Engineer: A tryptophan stands out among the many arginines of this site on the DUF3106 domain-containing protein from Oceanococcus atlanticus.

The target sequence is: MVTTLLFSGVLSAQPQWQELSPAQRQELQRYAERWDQMPADKRERILRNHARWQNMSPEEKQRARAKWDKFRALPEAQREALRDCYRRKRKGEEVECPRP

The starting minibinder, 94 residues long, is: LKEAAKIIAKYLKKNVSKEAAESFLKMDSYNQAKFLNKVLKKLKAKVKRGGSASKEEKKAIKALIAYLNFLDDREEDVGTALTGVGPSEFYAAQ

Computed backbone of the complex, before any changes:
Amino acid sequence: MVTTLLFSGVLSAQPQWQELSPAQRQELQRYAERWDQMPADKRERILRNHARWQNMSPEEKQRARAKWDKFRALPEAQREALRDCYRRKRKGEEVECPRP
Amino acid sequence: LKEAAKIIAKYLKKNVSKEAAESFLKMDSYNQAKFLNKVLKKLKAKVKRGGSASKEEKKAIKALIAYLNFLDDREEDVGTALTGVGPSEFYAAQ
Repeated sequence: MVTTLLFSGVLSAQPQWQELSPAQRQELQRYAERWDQMPADKRERILRNHARWQNMSPEEKQRARAKWDKFRALPEAQREALRDCYRRKRKGEEVECPRP
Repeated sequence: LKEAAKIIAKYLKKNVSKEAAESFLKMDSYNQAKFLNKVLKKLKAKVKRGGSASKEEKKAIKALIAYLNFLDDREEDVGTALTGVGPSEFYAAQ
């Protein structure tokens, strides 16, 4: 369900806000005002990550949450440096990013 | 997106207050996202009541959406690398 090809983008377009389930809309409310203006690949990524979260056990969620909390406990400057590092890595730069 | 932030600050200065624009520029990403979602909601509601958007309003809406998408993407990379999921699953827990 992942592929958004150039000429098949319309046929594989991700759902508009009102086409989401009520549960999805409740859990994704932070996107409500801009969902329909997002690129389809961003909407797909959000839905895929949400589905992955829903399939995680309580223990897996707790471990993921602990890792996130550890990052959040870092000083703002350090958090900003990590955000920049992982953004650069995703864009293809050869960079090593520390783990908190 | 420095250009989007300039457009947003100009919009806030003209339509809310100079203090709102200055406060926005000092906020961290989480508080910026919360604040700008409210601004976007209000602006879209105003445009709906008026039946159309002015050139200025269209520019502000595009900038708000672009900036909010940037804030999401900024957290996405670190969140995915550390946890395997997008960070939006953790915002509500805070």

Analyst: Every structure and binding outcome here is a computer prediction, with nothing measured.

Engineer: Does binding go down after E75Q and Y91L together?

Analyst: Yes, predicted binding goes down. Binder Glu75 forms a salt bridge with target Arg83, and binder Tyr91 rests against target Arg30. Both replacements lie against target Trp68 instead. Losing the charge pair is a plausible cost, though the mutations aren't separated. The starting design remains the current lead.

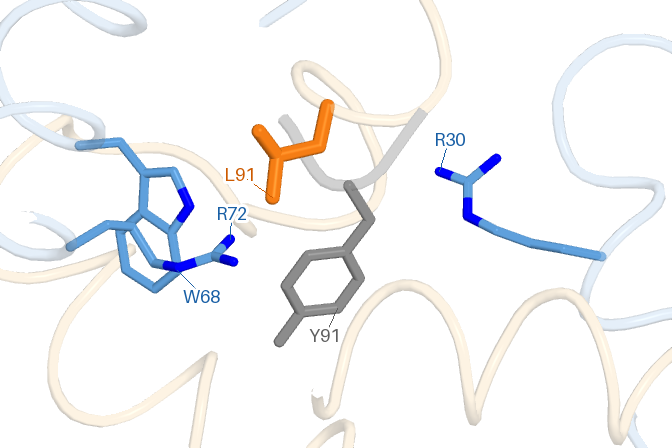
Y91L near target Arg30, Trp68 and Arg72, with the old side chain gray, the new one orange and the target's residues blue. Here and below, any dashes link polar atoms that lie close in one sampled model; some don't hold up in repeat predictions, and the text doesn't count them.

Engineer: Evaluate the effect of N69A on affinity.

Analyst: Predicted affinity decreases. Asn69, on the binder's fourth helix, hydrogen-bonds to target Arg34 and touches target Lys42. Alanine makes only a backbone hydrogen bond to that lysine. Binder Asn37 picks up a bond to the arginine, apparently without making up for the missing amide.

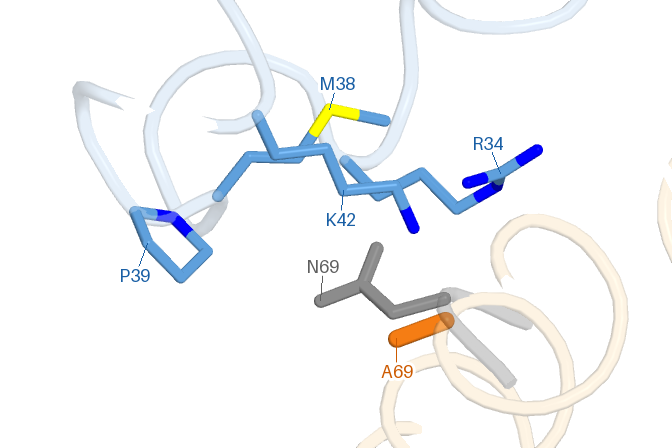
N69A with target Arg34, Met38, Pro39 and Lys42.

Engineer: Is binding impaired by D72I?

Analyst: Yes, it is predicted to be. Binder Asp72, a turn further along, forms salt bridges with target Arg30, Arg34 and Lys42. Isoleucine leans on target Arg30 and Tyr31 but offers no countercharge, which this basic cluster probably needs.

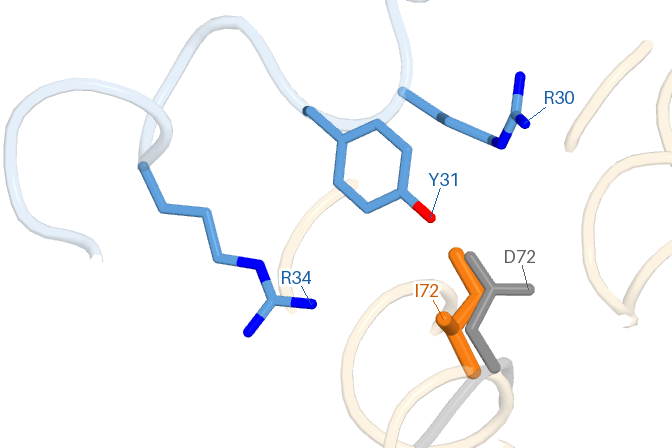
D72I with target Arg30, Tyr31 and Arg34, the old binder overlaid on the new pose.

Engineer: Does E75Q with T83F improve complementarity?

Analyst: No, modelled binding worsens. Binder Gln75 again trades the bridge to target Arg83 for contact with target Trp68. Binder Thr83 sits against target Ala64 and Trp68, whereas phenylalanine meets target Lys67 and Trp68. Either mutation could be responsible.

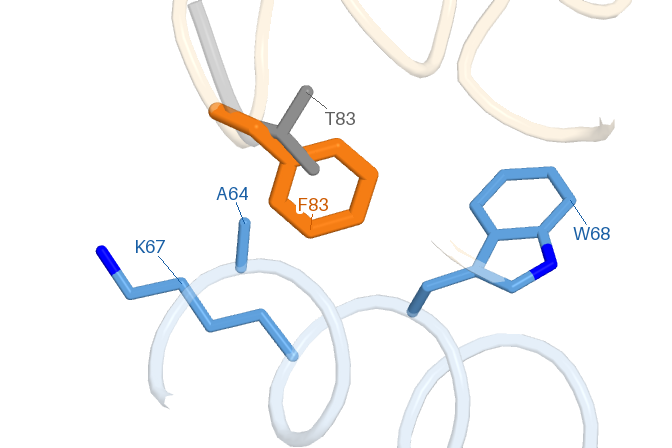
T83F with target Ala64, Lys67 and Trp68.

Engineer: Should D72M be considered a downgrade from the current lead?

Analyst: Yes, a predicted downgrade. Methionine reaches target Tyr31 and Arg34, but the aspartate's salt bridges are gone. A flexible hydrophobic side chain loses here, as the branched one does, which suggests the problem is charge more than shape.

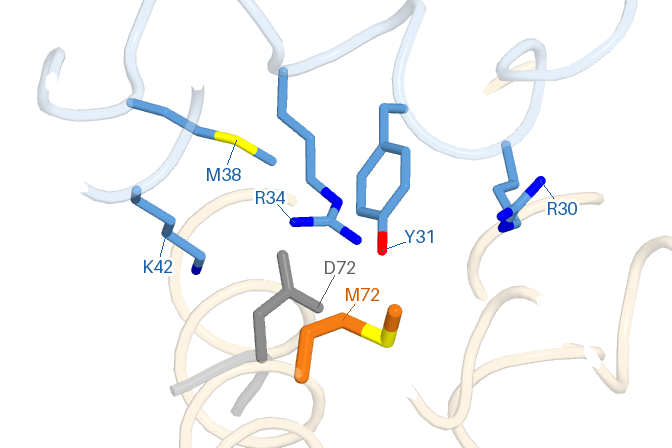
D72M among target Arg30, Tyr31, Arg34, Met38 and Lys42.

Engineer: After P87G and Y91L, does binding go down?

Analyst: No, predicted binding goes up, and this pair becomes the current lead. Pro87, in a binder loop, lies against target Trp68, while glycine only grazes target Asn49. Position 91, on the binder's fifth helix, leaves target Arg30 and settles as leucine against target Ala64 and Trp68, a suitably nonpolar surface. Binder Ser29 also gains a hydrogen bond to target Glu80.

A more flexible loop may let that helix reseat. Still, neither mutation is isolated, and Y91L also belongs to the first round's losing pair.

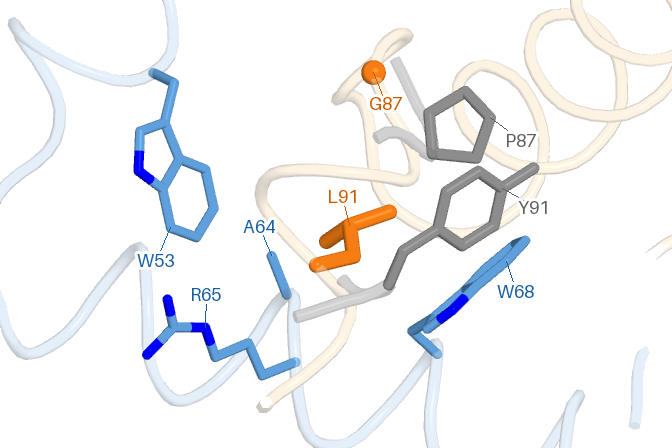
Y91L and P87G with target Trp53, Ala64, Arg65 and Trp68, the old binder overlaid on the new pose.

Engineer: What do Y30Q and G84W do to the affinity of that new lead?

Analyst: Computed affinity decreases. Binder Tyr30 packs against target Arg72, and glutamine hydrogen-bonds to it instead. Binder Gly84 just brushes target Arg52, and tryptophan bonds to it through the backbone, which needs no large ring. Elsewhere, the bond from binder Ser29 to target Glu80 and the bridge from binder Arg74 to target Asp84 disappear, perhaps outweighing the gains.

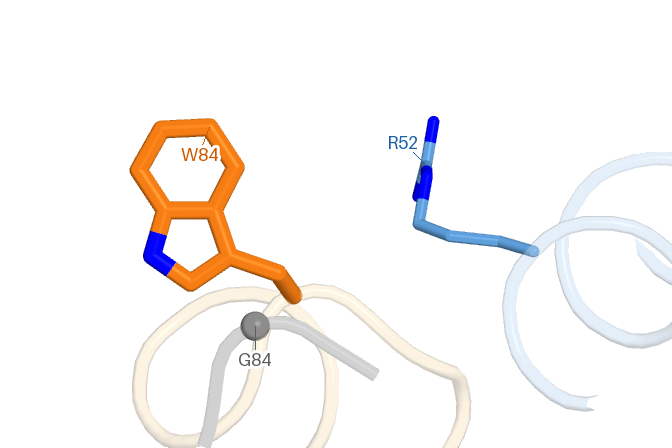
G84W beside target Arg52.

Engineer: Is binding impaired by G50A with F70I?

Analyst: Yes, the prediction is weaker binding. Binder position 50 has no lasting target contact as either residue. Binder Phe70 lies against target Arg87, and isoleucine loses that contact. An aromatic face suits arginine's flat charged group, so this is the likelier cause, although alanine could affect the binder's own fold.

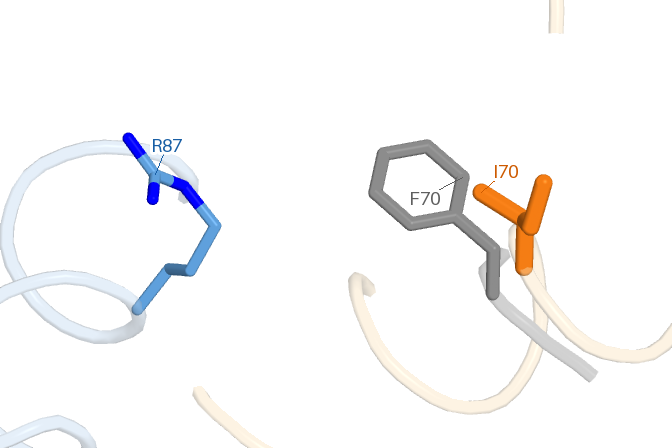
F70I beside target Arg87.

Engineer: Does T83F alone improve complementarity?

Analyst: No, predicted binding becomes far worse. In the current lead, binder Thr83 nestles against target Ala64, Lys67 and Trp68. Phenylalanine loses the alanine contact, and the bridges from binder Arg74 to target Asp84 and from binder Glu76 to target Arg45 break. The ring is probably too bulky for the end of the fourth helix and disturbs contacts along it.

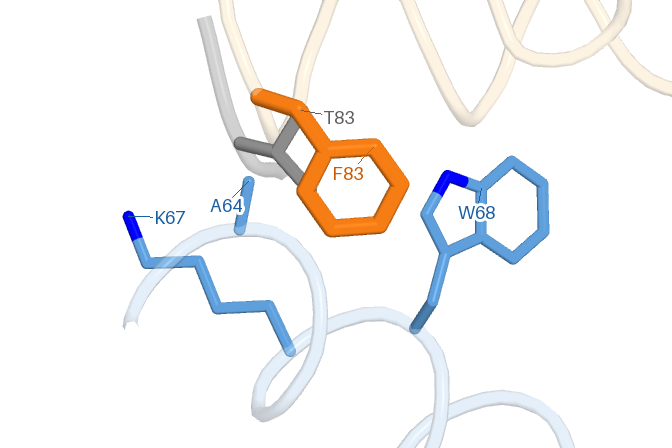
T83F beside target Ala64, Lys67 and Trp68.

Engineer: Would T83F combined with E89L count as a downgrade?

Analyst: Yes, a computed downgrade. Binder Phe83 again loses target Ala64, this time touching target Phe71 as well as Lys67 and Trp68. Binder Glu89 bridges to target Arg30 and hydrogen-bonds to target Tyr31. Leucine can do neither, and moves to target Asn49, His50 and Trp53. The drop is smaller than with T83F alone, so the ring's cost seems to depend on its neighbours.

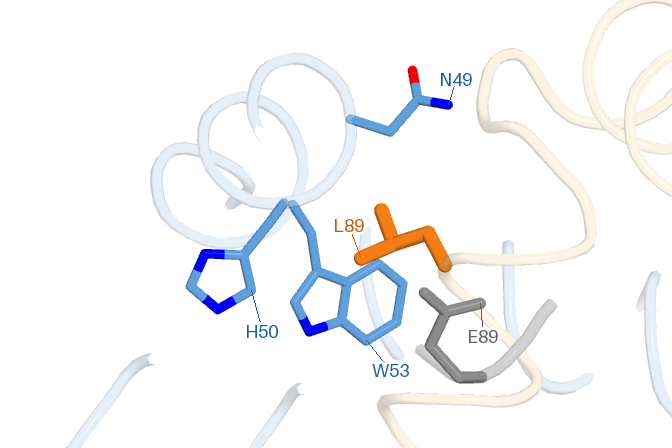
E89L with target Asn49, His50 and Trp53, the old binder overlaid on the new pose.

Engineer: And after E89M by itself, does binding go down?

Analyst: Yes, it is expected to fall. Methionine also abandons target Arg30 and Tyr31, lying against target His50 and Trp53. This round isolates the position and suggests that new packing doesn't repay the loss of the glutamate's polar contacts.

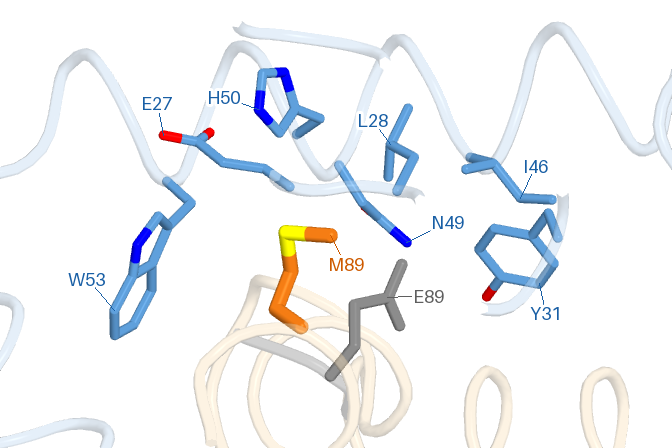
E89M with target residues including Tyr31, Asn49, His50 and Trp53.

Engineer: Evaluate the effect of T83V.

Analyst: Predicted affinity decreases. Valine keeps target Ala64 and Trp68 but loses target Lys67. It is about threonine's size, so bulk can't be the whole story at this position. The hydroxyl may matter, but it shows no hydrogen bond to the target, and the contacts don't fully explain the result.

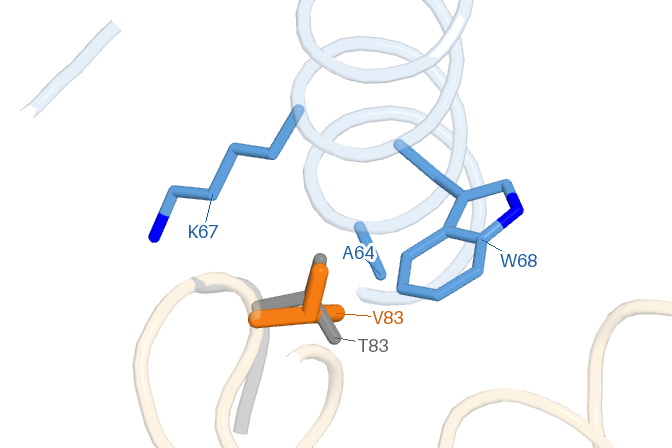
T83V with target Ala64, Lys67 and Trp68.

Engineer: Do D72L and E75M together impair binding?

Analyst: Yes, modelled binding is impaired. Binder Leu72 rests on target Arg30 and Tyr31 without the aspartate's salt bridges. Binder Met75 keeps target Trp68 but loses the bridge to target Arg83, and the binder shifts its pose. Those acids may help hold the helix in register, though this round can't divide the blame.

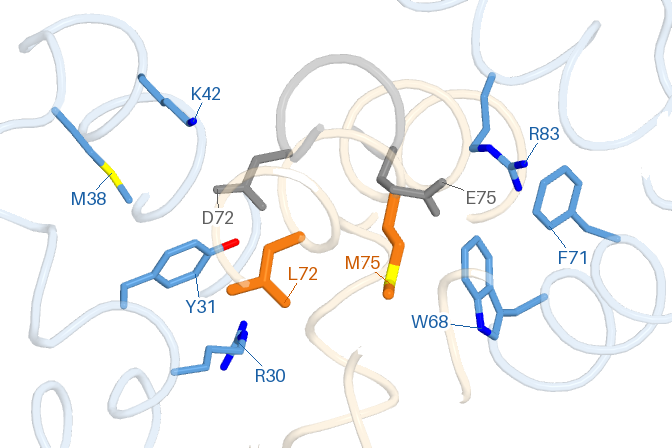
D72L and E75M with target residues including Arg30, Tyr31, Lys42, Trp68 and Arg83.

Engineer: Does N69F with D72L make the interface more complementary?

Analyst: No, predicted binding worsens sharply. Binder Phe69 meets target Met38 and Pro39, giving up the asparagine's hydrogen bond to target Arg34. Binder Leu72 touches only target Tyr31. Neither position now offers a polar partner to target Arg34 or Lys42, which probably explains the large loss.

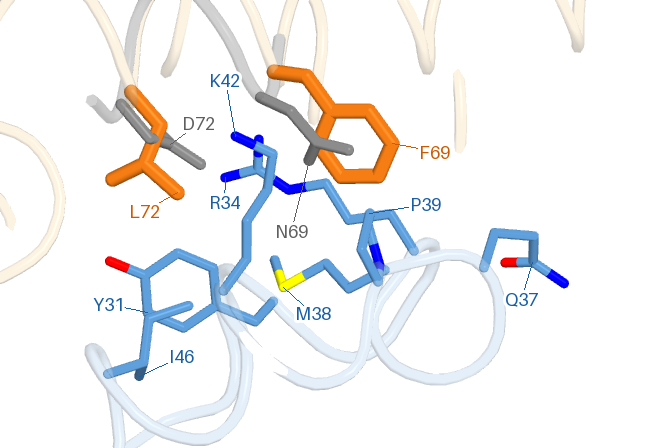
D72L and N69F with target residues including Tyr31, Arg34, Met38, Pro39 and Lys42.

Engineer: Is the variant with I65L and G87L a step down from the current lead?

Analyst: Yes, a predicted step down. Binder position 65 contacts target Arg34 and Gln37 either way. Binder Leu87 presses against target Asn49 and His50, where glycine hardly makes contact. Binder Phe90 loses target Asn49, and binder Asn69 loses its bond to target Arg34. The loop leucine may crowd its neighbour, but either mutation could contribute.

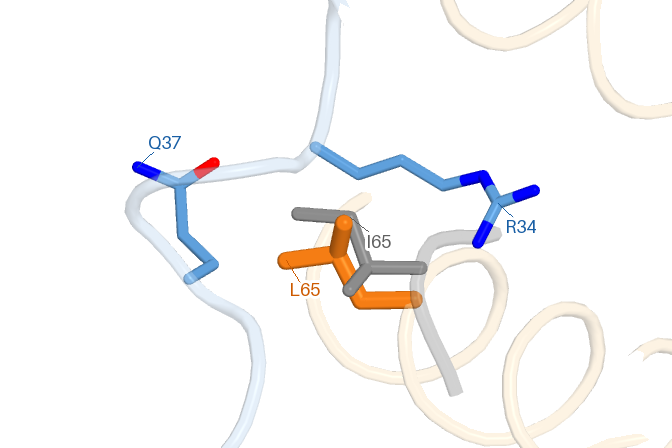
I65L with target Arg34 and Gln37.

Engineer: Does binding go down after D28E?

Analyst: No, predicted binding goes up, and the mutation is kept. Asp28, in a binder loop, bridges to target Arg79 while sitting near target Glu76. Glutamate keeps that bridge and adds one to target Arg83. It lies close to the like charges of target Glu76 and Glu80, but the longer reach apparently outweighs the repulsion.

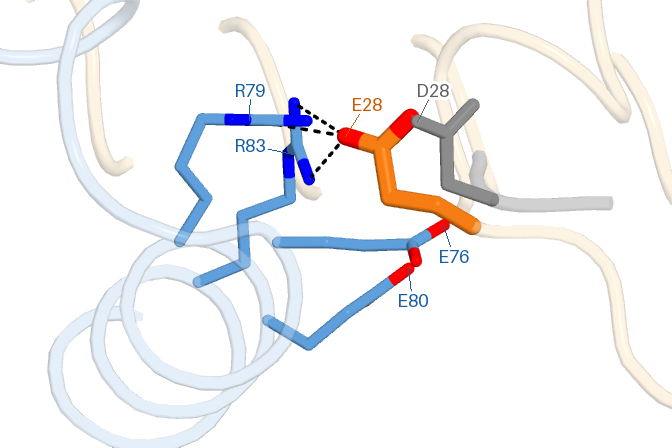
D28E with target Glu76, Arg79, Glu80 and Arg83.

Engineer: Which design comes out best overall?

Analyst: The one carrying D28E, P87G and Y91L. It is predicted to bind better than the start, with a confidently modelled interface.

Its sequence is: LKEAAKIIAKYLKKNVSKEAAESFLKMESYNQAKFLNKVLKKLKAKVKRGGSASKEEKKAIKALIAYLNFLDDREEDVGTALTGVGGSEFLAAQ

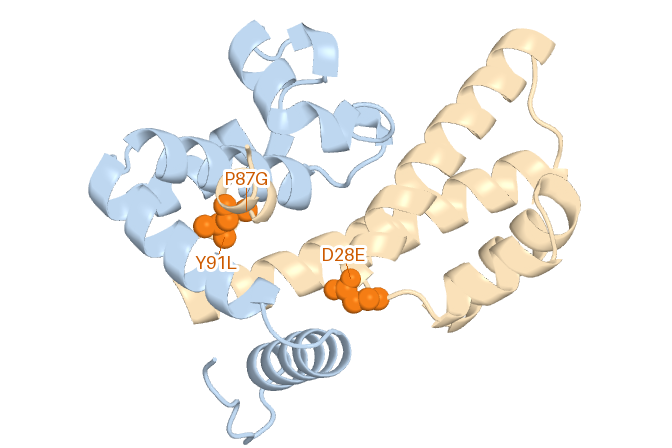
The final complex, with the target pale blue, the binder pale orange and the side chains that differ from the start as orange spheres.

Engineer: What does this target want from a binder?

Analyst: The predictions favor acidic and polar side chains facing its basic residues. Binder Asp72 and Asn69 serve target Arg34 and Lys42, binder Glu28 reaches target Arg79 and Arg83, and binder Glu89 meets target Arg30 and Tyr31. Single mutations support each of these choices. Binder Glu75 against target Arg83 and binder Phe70 against target Arg87 also look worth keeping, though their evidence comes from paired mutations. Binder Asp73, Arg74, Glu76 and Asp77 form further salt bridges but are untested.

Hydrophobic side chains fit around target Trp53, Trp68 and Phe71, where binder Val78, Leu82, Phe90 and Leu91 sit. There the predictions favor binder Leu91 together with Gly87, and a small, polar threonine at binder position 83. They disfavor phenylalanine or valine at that position, and they consistently disfavor trading the binder's salt bridges for hydrophobic contact.